# Side-chain swaps in a minibinder against a DUF5615 protein

The binder covered a surface of helices and loops on a DUF5615 domain-containing protein from Cystobacterineae, where a phenylalanine and a leucine lay among charged and polar residues. All structures and outcomes here were computed, and none was tested experimentally.

Target sequence: MKLLVDENLSPRLAVRLHARGLEAAHIVHLGKAGLTDPELWRLAFGRSEVVVTTNVGDFIVLARDCELHAGIIAFRVAGLSAEEQWMHLEPVVDHVLQRQLDLTNKLVEVWAVGEFSVSDLPAP

Starting binder, 87 residues: SEKRRRNEWLKKLFKKISALVDFFKEFEAEPKVDGDILTVSFKLETKKGKKFSQSFTFSIKGLSYQAIRRQIFKAYQEFNKIVAAAQ

Predicted structure:
Amino acid sequence: MKLLVDENLSPRLAVRLHARGLEAAHIVHLGKAGLTDPELWRLAFGRSEVVVTTNVGDFIVLARDCELHAGIIAFRVAGLSAEEQWMHLEPVVDHVLQRQLDLTNKLVEVWAVGEFSVSDLPAP
Amino acid sequence: SEKRRRNEWLKKLFKKISALVDFFKEFEAEPKVDGDILTVSFKLETKKGKKFSQSFTFSIKGLSYQAIRRQIFKAYQEFNKIVAAAQ
């Protein structure tokens, strides 16, 4: 699993993901700050990366229009510190690694620490 | 017929995929269906002019559209590994 962390989330998430042995990049560290959501989507598609974002609405539309993606992990809770962002993301990462879950065309929505859902996007 | 609708859906899907332009690459994707056998072909020309072309063939018999999407994306991921290994 490879992850691309959106500009609105802490770069520390990419560091924490790398410490877990995952390939991860933050959009700022790629020198690509200021990308629009469609531009970020195309970058993630070309890199086969799971998009990690706080702005799920735009990415849901893009996923339905494109129909192929490596997955989306969306924070449904706002105002999180960098540490709180990791506290919310880590249970998802643990679940994916433990179950060997393929996030291809999946939407993961994170509501609270340890509280997340996994659904198909596009719907079957 | 269901196979006609599936094949029309595949054509529309690949138009969407082919419209995707990576900031770093020119990319093309094309389906070919023979019965229940799907061949997906990917082409890429890098900015330095290096050209890659690869095809992948698999059965889509009895697969849901979501299962077909997953197989196409797995083929795309394998294509990307081939391109990366050659650079």

The binder's first helix lay against target E67, the following loop reached target F45 and L68, and the second helix spanned target S48, T104 and P122. Each mutant was made from the template, the best design up to that point. Residues below belong to the binder unless marked as the target's.

## E26K and Q66N

E26, in the first strand, had no steady target contact, while Q66, in the second helix, hydrogen-bonded to the backbone of target P122. The mutant was expected to be a stronger binder and became the template. N66 only grazed the target's tail, but new hydrogen bonds joined W9 to target E67 and K16 to the backbone of target D65. These indirect gains may explain the result.

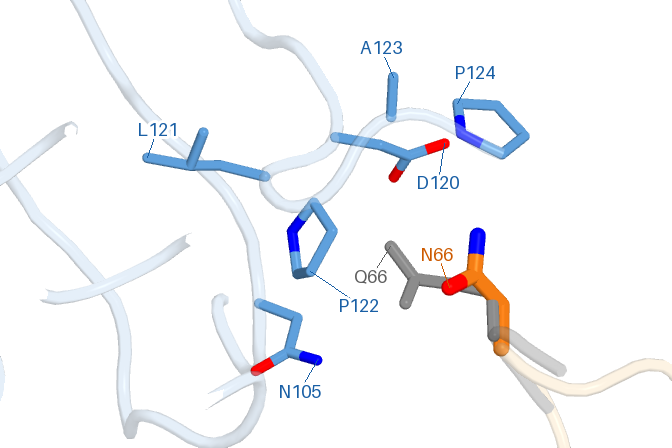
Q66N beside target D120 and P122, with the old side chain gray, the new one orange and target residues blue. Throughout, dashed lines are the polar contacts of just the one model drawn; the description keeps to bonds found in a majority of the models.

## R69V and F73N

In the second helix, R69 formed a salt bridge with target E67, and F73 nestled among target F45, S48, L68, H69, A70 and T104. A far weaker binder was predicted. It could not be placed reliably, plausibly because a charge pair and a large nonpolar contact were removed together.

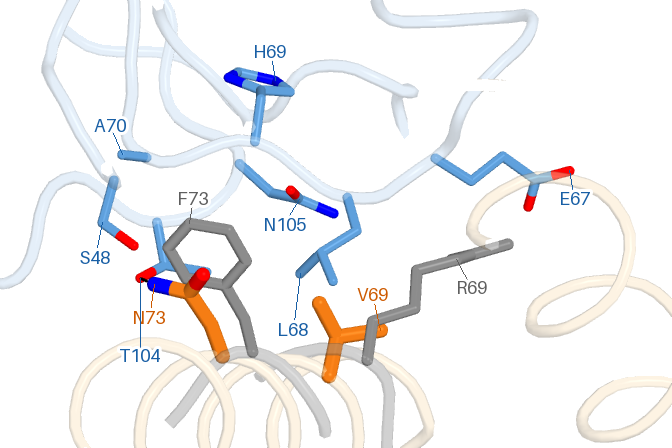
R69V and F73N near target E67, L68, H69 and T104.

## L13N and F73Y

L13, in the first helix, rested against target E67, and F73 occupied the pocket beside target F45. This mutant was expected to bind far more weakly. No dependable pose emerged. Asparagine may have cost nonpolar packing, or the tyrosine hydroxyl may have crowded the pocket.

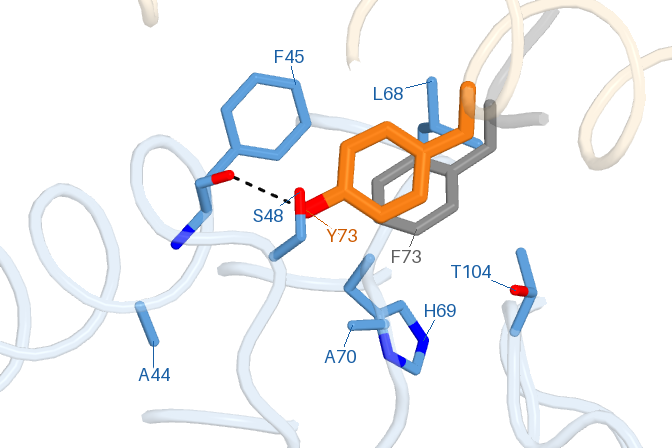
F73Y among target F45, S48, H69 and A70.

## S18P and N66Q

Loop residue S18 had no lasting target contact, and N66 brushed the target's tail. The pair gave a stronger predicted binder and was carried forward. The restored Q66 hydrogen-bonded to target N105 and the backbone of target P122, while L13 reached target L68. P18 made no steady contact but may have stiffened the loop. Swaps in both directions at position 66 had accompanied gains, so neither amide was clearly preferable.

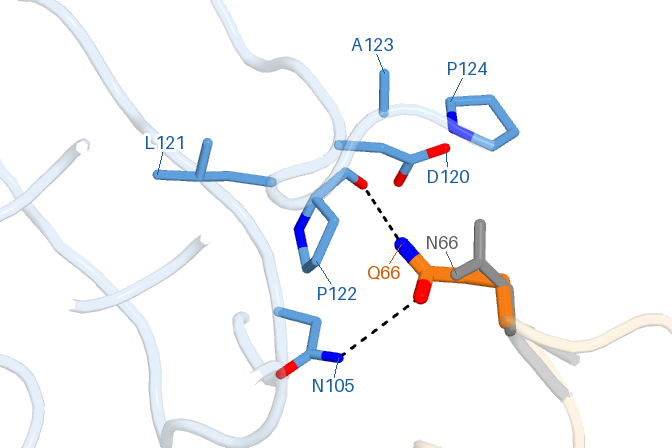
N66Q beside target N105 and P122.

## F23L and N80K

F23, in the loop, lay on target G46, and N80, in the second helix, hydrogen-bonded to target S48. Predicted binding was far weaker. Neither new side chain held a steady contact, suggesting that this edge of the interface had come loose.

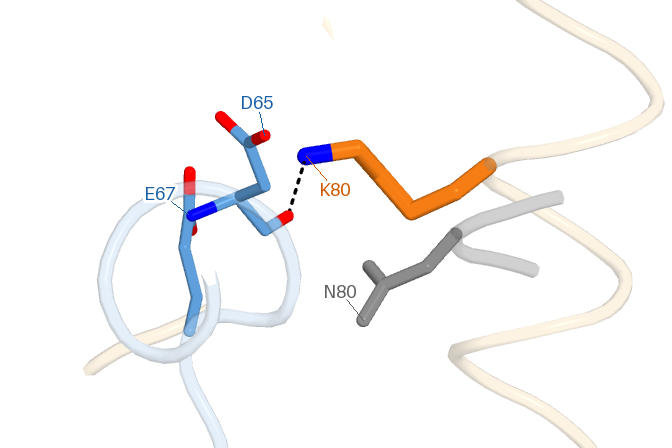
N80K near target D65 and E67, with the old binder laid onto the new pose.

## V21N and N80K

Loop residue V21 touched target F45, and N80 bonded to target S48. The mutant was expected to be a weaker binder. N21 only skimmed target R42, I17 lost target F45, and K80 bonded to the backbone of target G46 instead. Both lysine mutants lacked the bond to target S48, which may suit the shorter asparagine.

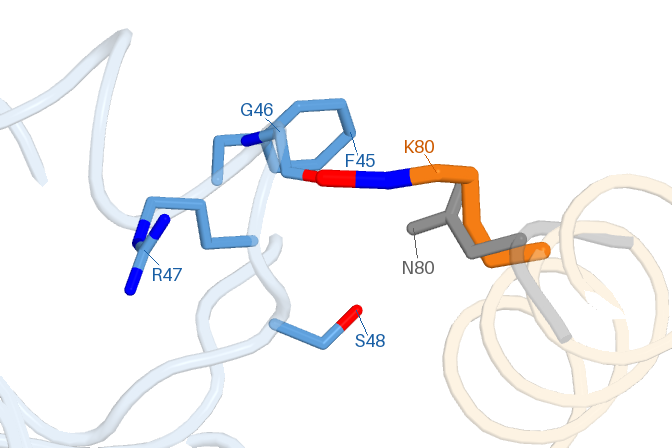
N80K beside target G46 and S48.

## L13Y and I37T

L13 leaned on target E67 and L68, whereas I37, in the second strand, had no steady target partner. The prediction was for a much weaker binder. Y13 kept those contacts and bonded to the backbone of target E67, but W9 lost its bond to that residue and D22 its salt bridge with target R42. The larger ring may have shifted the binder, or threonine may have disturbed its fold.

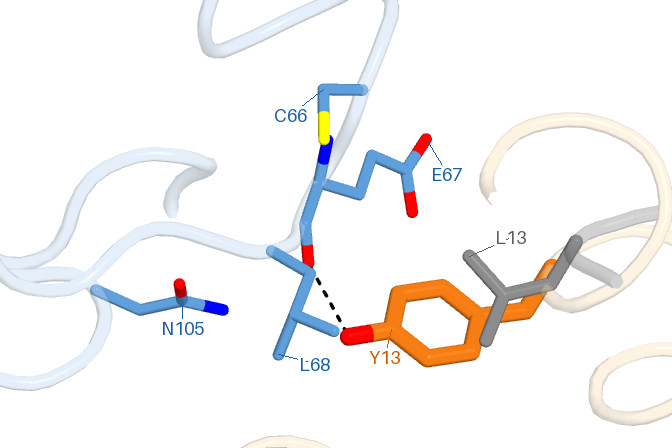
L13Y against target E67 and L68.

## Q66L and I72W

Q66 bonded to target N105 and P122, and I72, on the same helix, scarcely reached target L68. Binding was expected to be far weaker, and the complex had no reliable arrangement. Leucine cannot form side-chain hydrogen bonds, and tryptophan may have been too bulky.

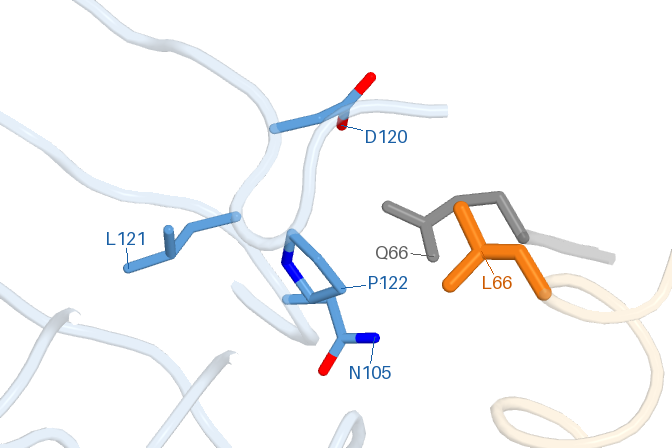
Q66L near target N105 and P122.

## D22N and Y76Q

D22, in the loop, paired with target R42. Y76, in the second helix, lay against target F45 and bonded to its backbone. Together the swaps gave a much weaker predicted binder. N22 hardly met target R42, and Q76 touched target F45 without the hydrogen bond. Losing the charge, the tyrosine's reach or both probably mattered.

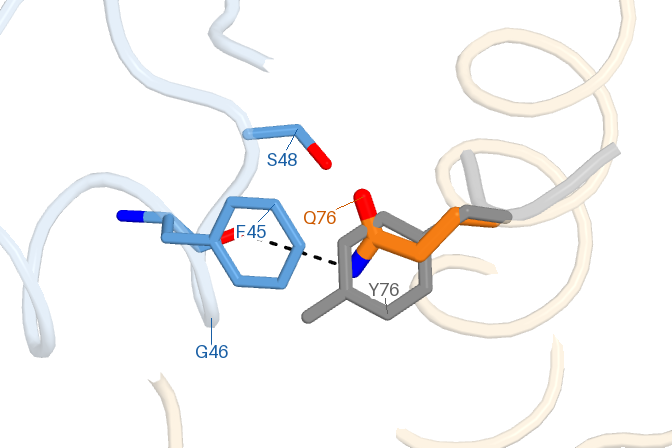
Y76Q beside target F45 and G46.

## F23L and E30S

F23 rested on target G46, while E30, in the first strand, made no steady target contact. Expected binding was about unchanged, and the template was kept. L23 still met target G46, so the aromatic ring seemed dispensable. This pointed to N80K, alone or in combination, as the trouble in the earlier F23L mutant.

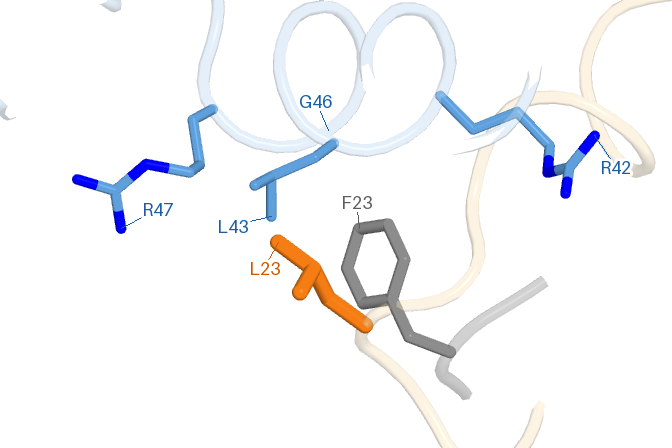
F23L near target R42, L43 and G46.

## L13N, L20D, Q77K and N80K

L13 contacted target E67 and L68, loop residue L20 covered target F45 and C66, and Q77 and N80 met target S48 from the second helix. A far weaker binder was expected, with no trustworthy pose. Placing a carboxylate against a nonpolar patch was one likely cost, though the swaps could not be separated.

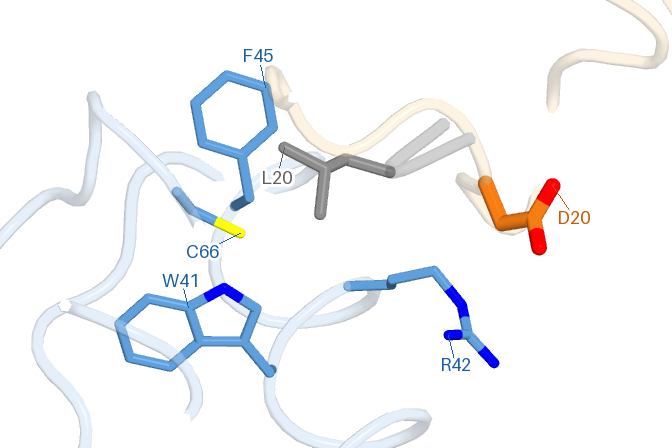
L20D beside target R42, F45 and C66.

## I17W, Q66K, R69D and Y76T

Loop residue I17 touched target F45 and L68, Q66 bonded to target N105 and P122, R69 paired with target E67, and Y76 held target F45. Modelled binding was far weaker, and the binder's placement was uncertain. Among several possible causes, D69 would have faced target E67 with a like charge.

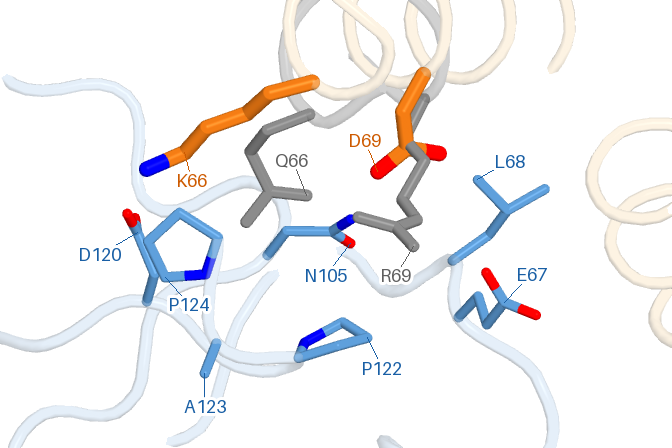
R69D and Q66K near target E67 and P122, with the mutant laid onto the template's pose.

## V21N, F23L, P31S and T57S

V21 touched target F45 and F23 touched target G46, while P31 and T57, in the first and third strands, had no steady target contacts. This mutant was expected to be a stronger binder and replaced the template. L23 moved onto target L43, P18 met target R42, and K16 settled against target D65 and C66. N21, S31 and S57 held no steady contacts, and Q66 lost its bond to target N105. The loop may have reseated, but no single swap could be credited.

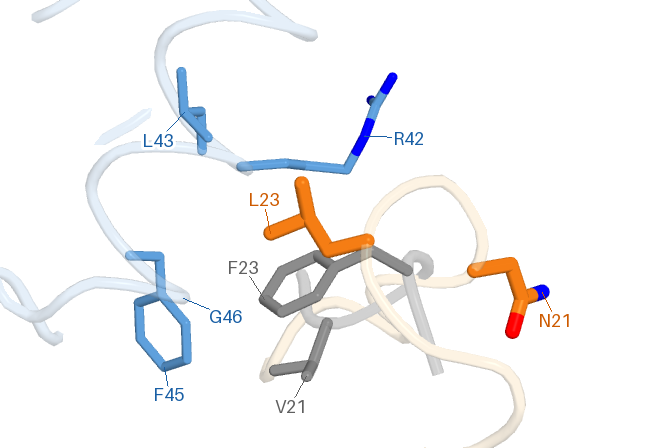
F23L and V21N near target R42, L43 and F45.

## K16L and Q66M

K16, in the first helix, formed a salt bridge with target E67, and Q66 bonded to the backbone of target P122. The swaps were predicted to make a far weaker binder. L16 still touched target C66, and M66 target D120 and P124, but both polar links were gone. Nonpolar contact apparently did not compensate.

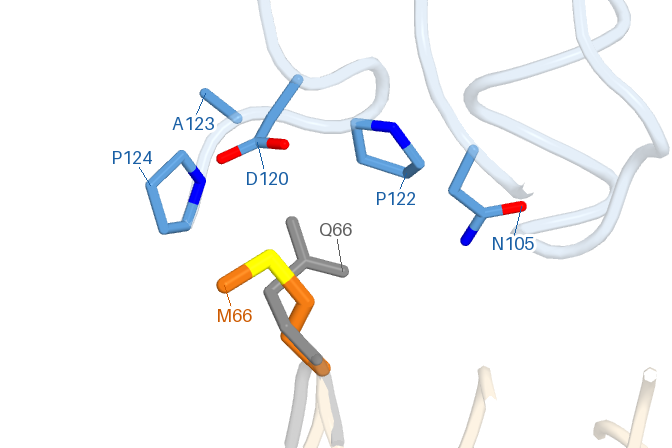
Q66M beside target D120, P122 and P124.

## K16I, I17L, R69V and F73I

K16 and R69 both paired with target E67, while I17 and F73 both contacted target F45 and L68. Much weaker binding was expected, and no convincing pose was found. Removing both positive partners of the glutamate and the pocket's aromatic ring was a likely cause.

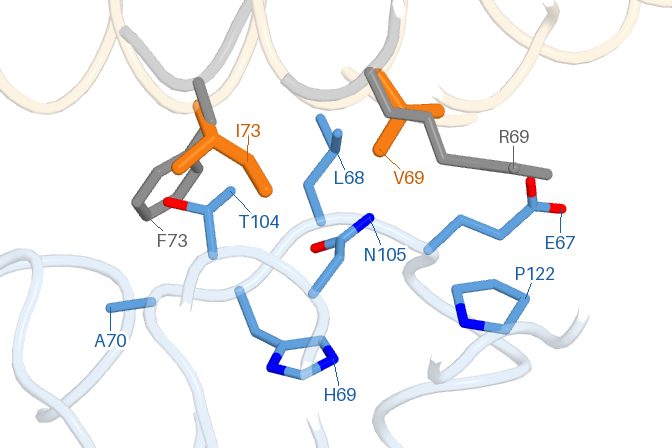
F73I and R69V near target E67, L68 and H69, with the mutant laid onto the template's pose.

## W9Y and K16Y

In the first helix, W9 lightly brushed target E67, and K16 formed a salt bridge with it. The mutant was expected to be a far weaker binder and could not be positioned with confidence. Every mutant lacking K16 had fared badly, consistent with a need for its charge, although each carried other swaps.

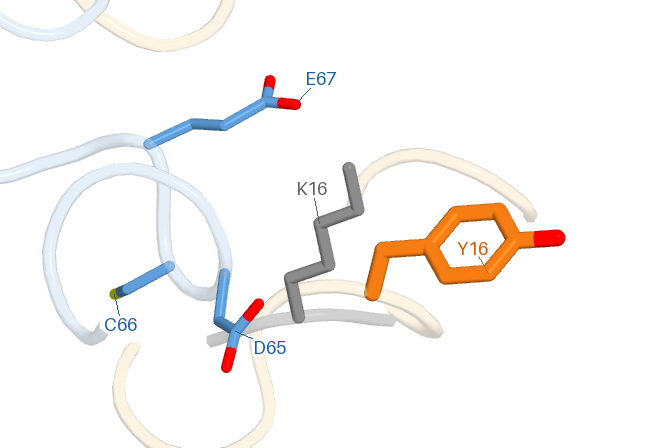
K16Y beside target D65, C66 and E67.

## L23V, Q66K, R69H and I72M

L23 lay on target L43, Q66 bonded to target P122, R69 paired with target E67, and I72 grazed target L68. A far weaker binder was predicted, without a reliable pose. Histidine, shorter than arginine and mostly neutral, probably could not sustain the salt bridge, though the other swaps may have contributed.

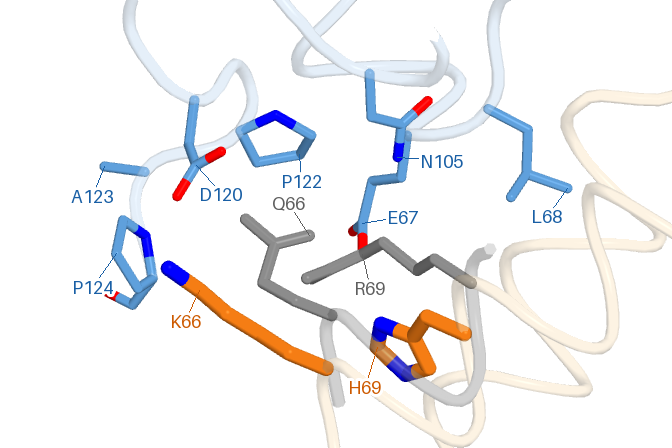
Q66K and R69H near target E67, D120 and P122, with the mutant laid onto the template's pose.

## S18P, V21N, F23L, E26K, P31S and T57S together

The best design carried these six swaps and was expected to be a far stronger binder than the starting design.

Final binder: SEKRRRNEWLKKLFKKIPALNDLFKKFEAESKVDGDILTVSFKLETKKGKKFSQSFSFSIKGLSYQAIRRQIFKAYQEFNKIVAAAQ

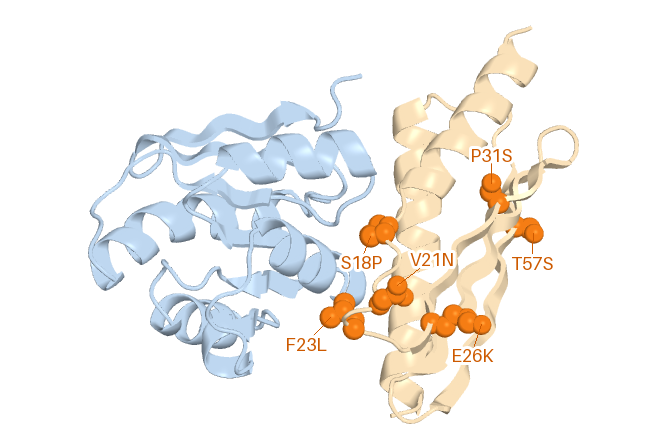
The final complex, with the target pale blue, the binder pale orange and side chains that differ from the start as orange spheres.

## What the predictions favored

The predictions favored nonpolar cover for target F45 and L68, supplied by L13, I17, L20 and F73, with Y76 adding a ring and a backbone hydrogen bond. Around this core they favored complementary charges, with K16 and R69 facing target E67 and D22 facing target R42. The amides Q66 and N80 secured the edges through the backbone of target P122 and through target S48. Because swaps always came in groups, these preferences remained inferences.

Predicted gains came with changes in the loop and strands that left those core side chains and charges in place, and position 23 accepted leucine or phenylalanine. The predictions argued against removing the salt bridges, making the nonpolar core polar, placing lysine at position 80, abandoning an amide at position 66, or adding bulk at positions 13, 17, 72 and 73.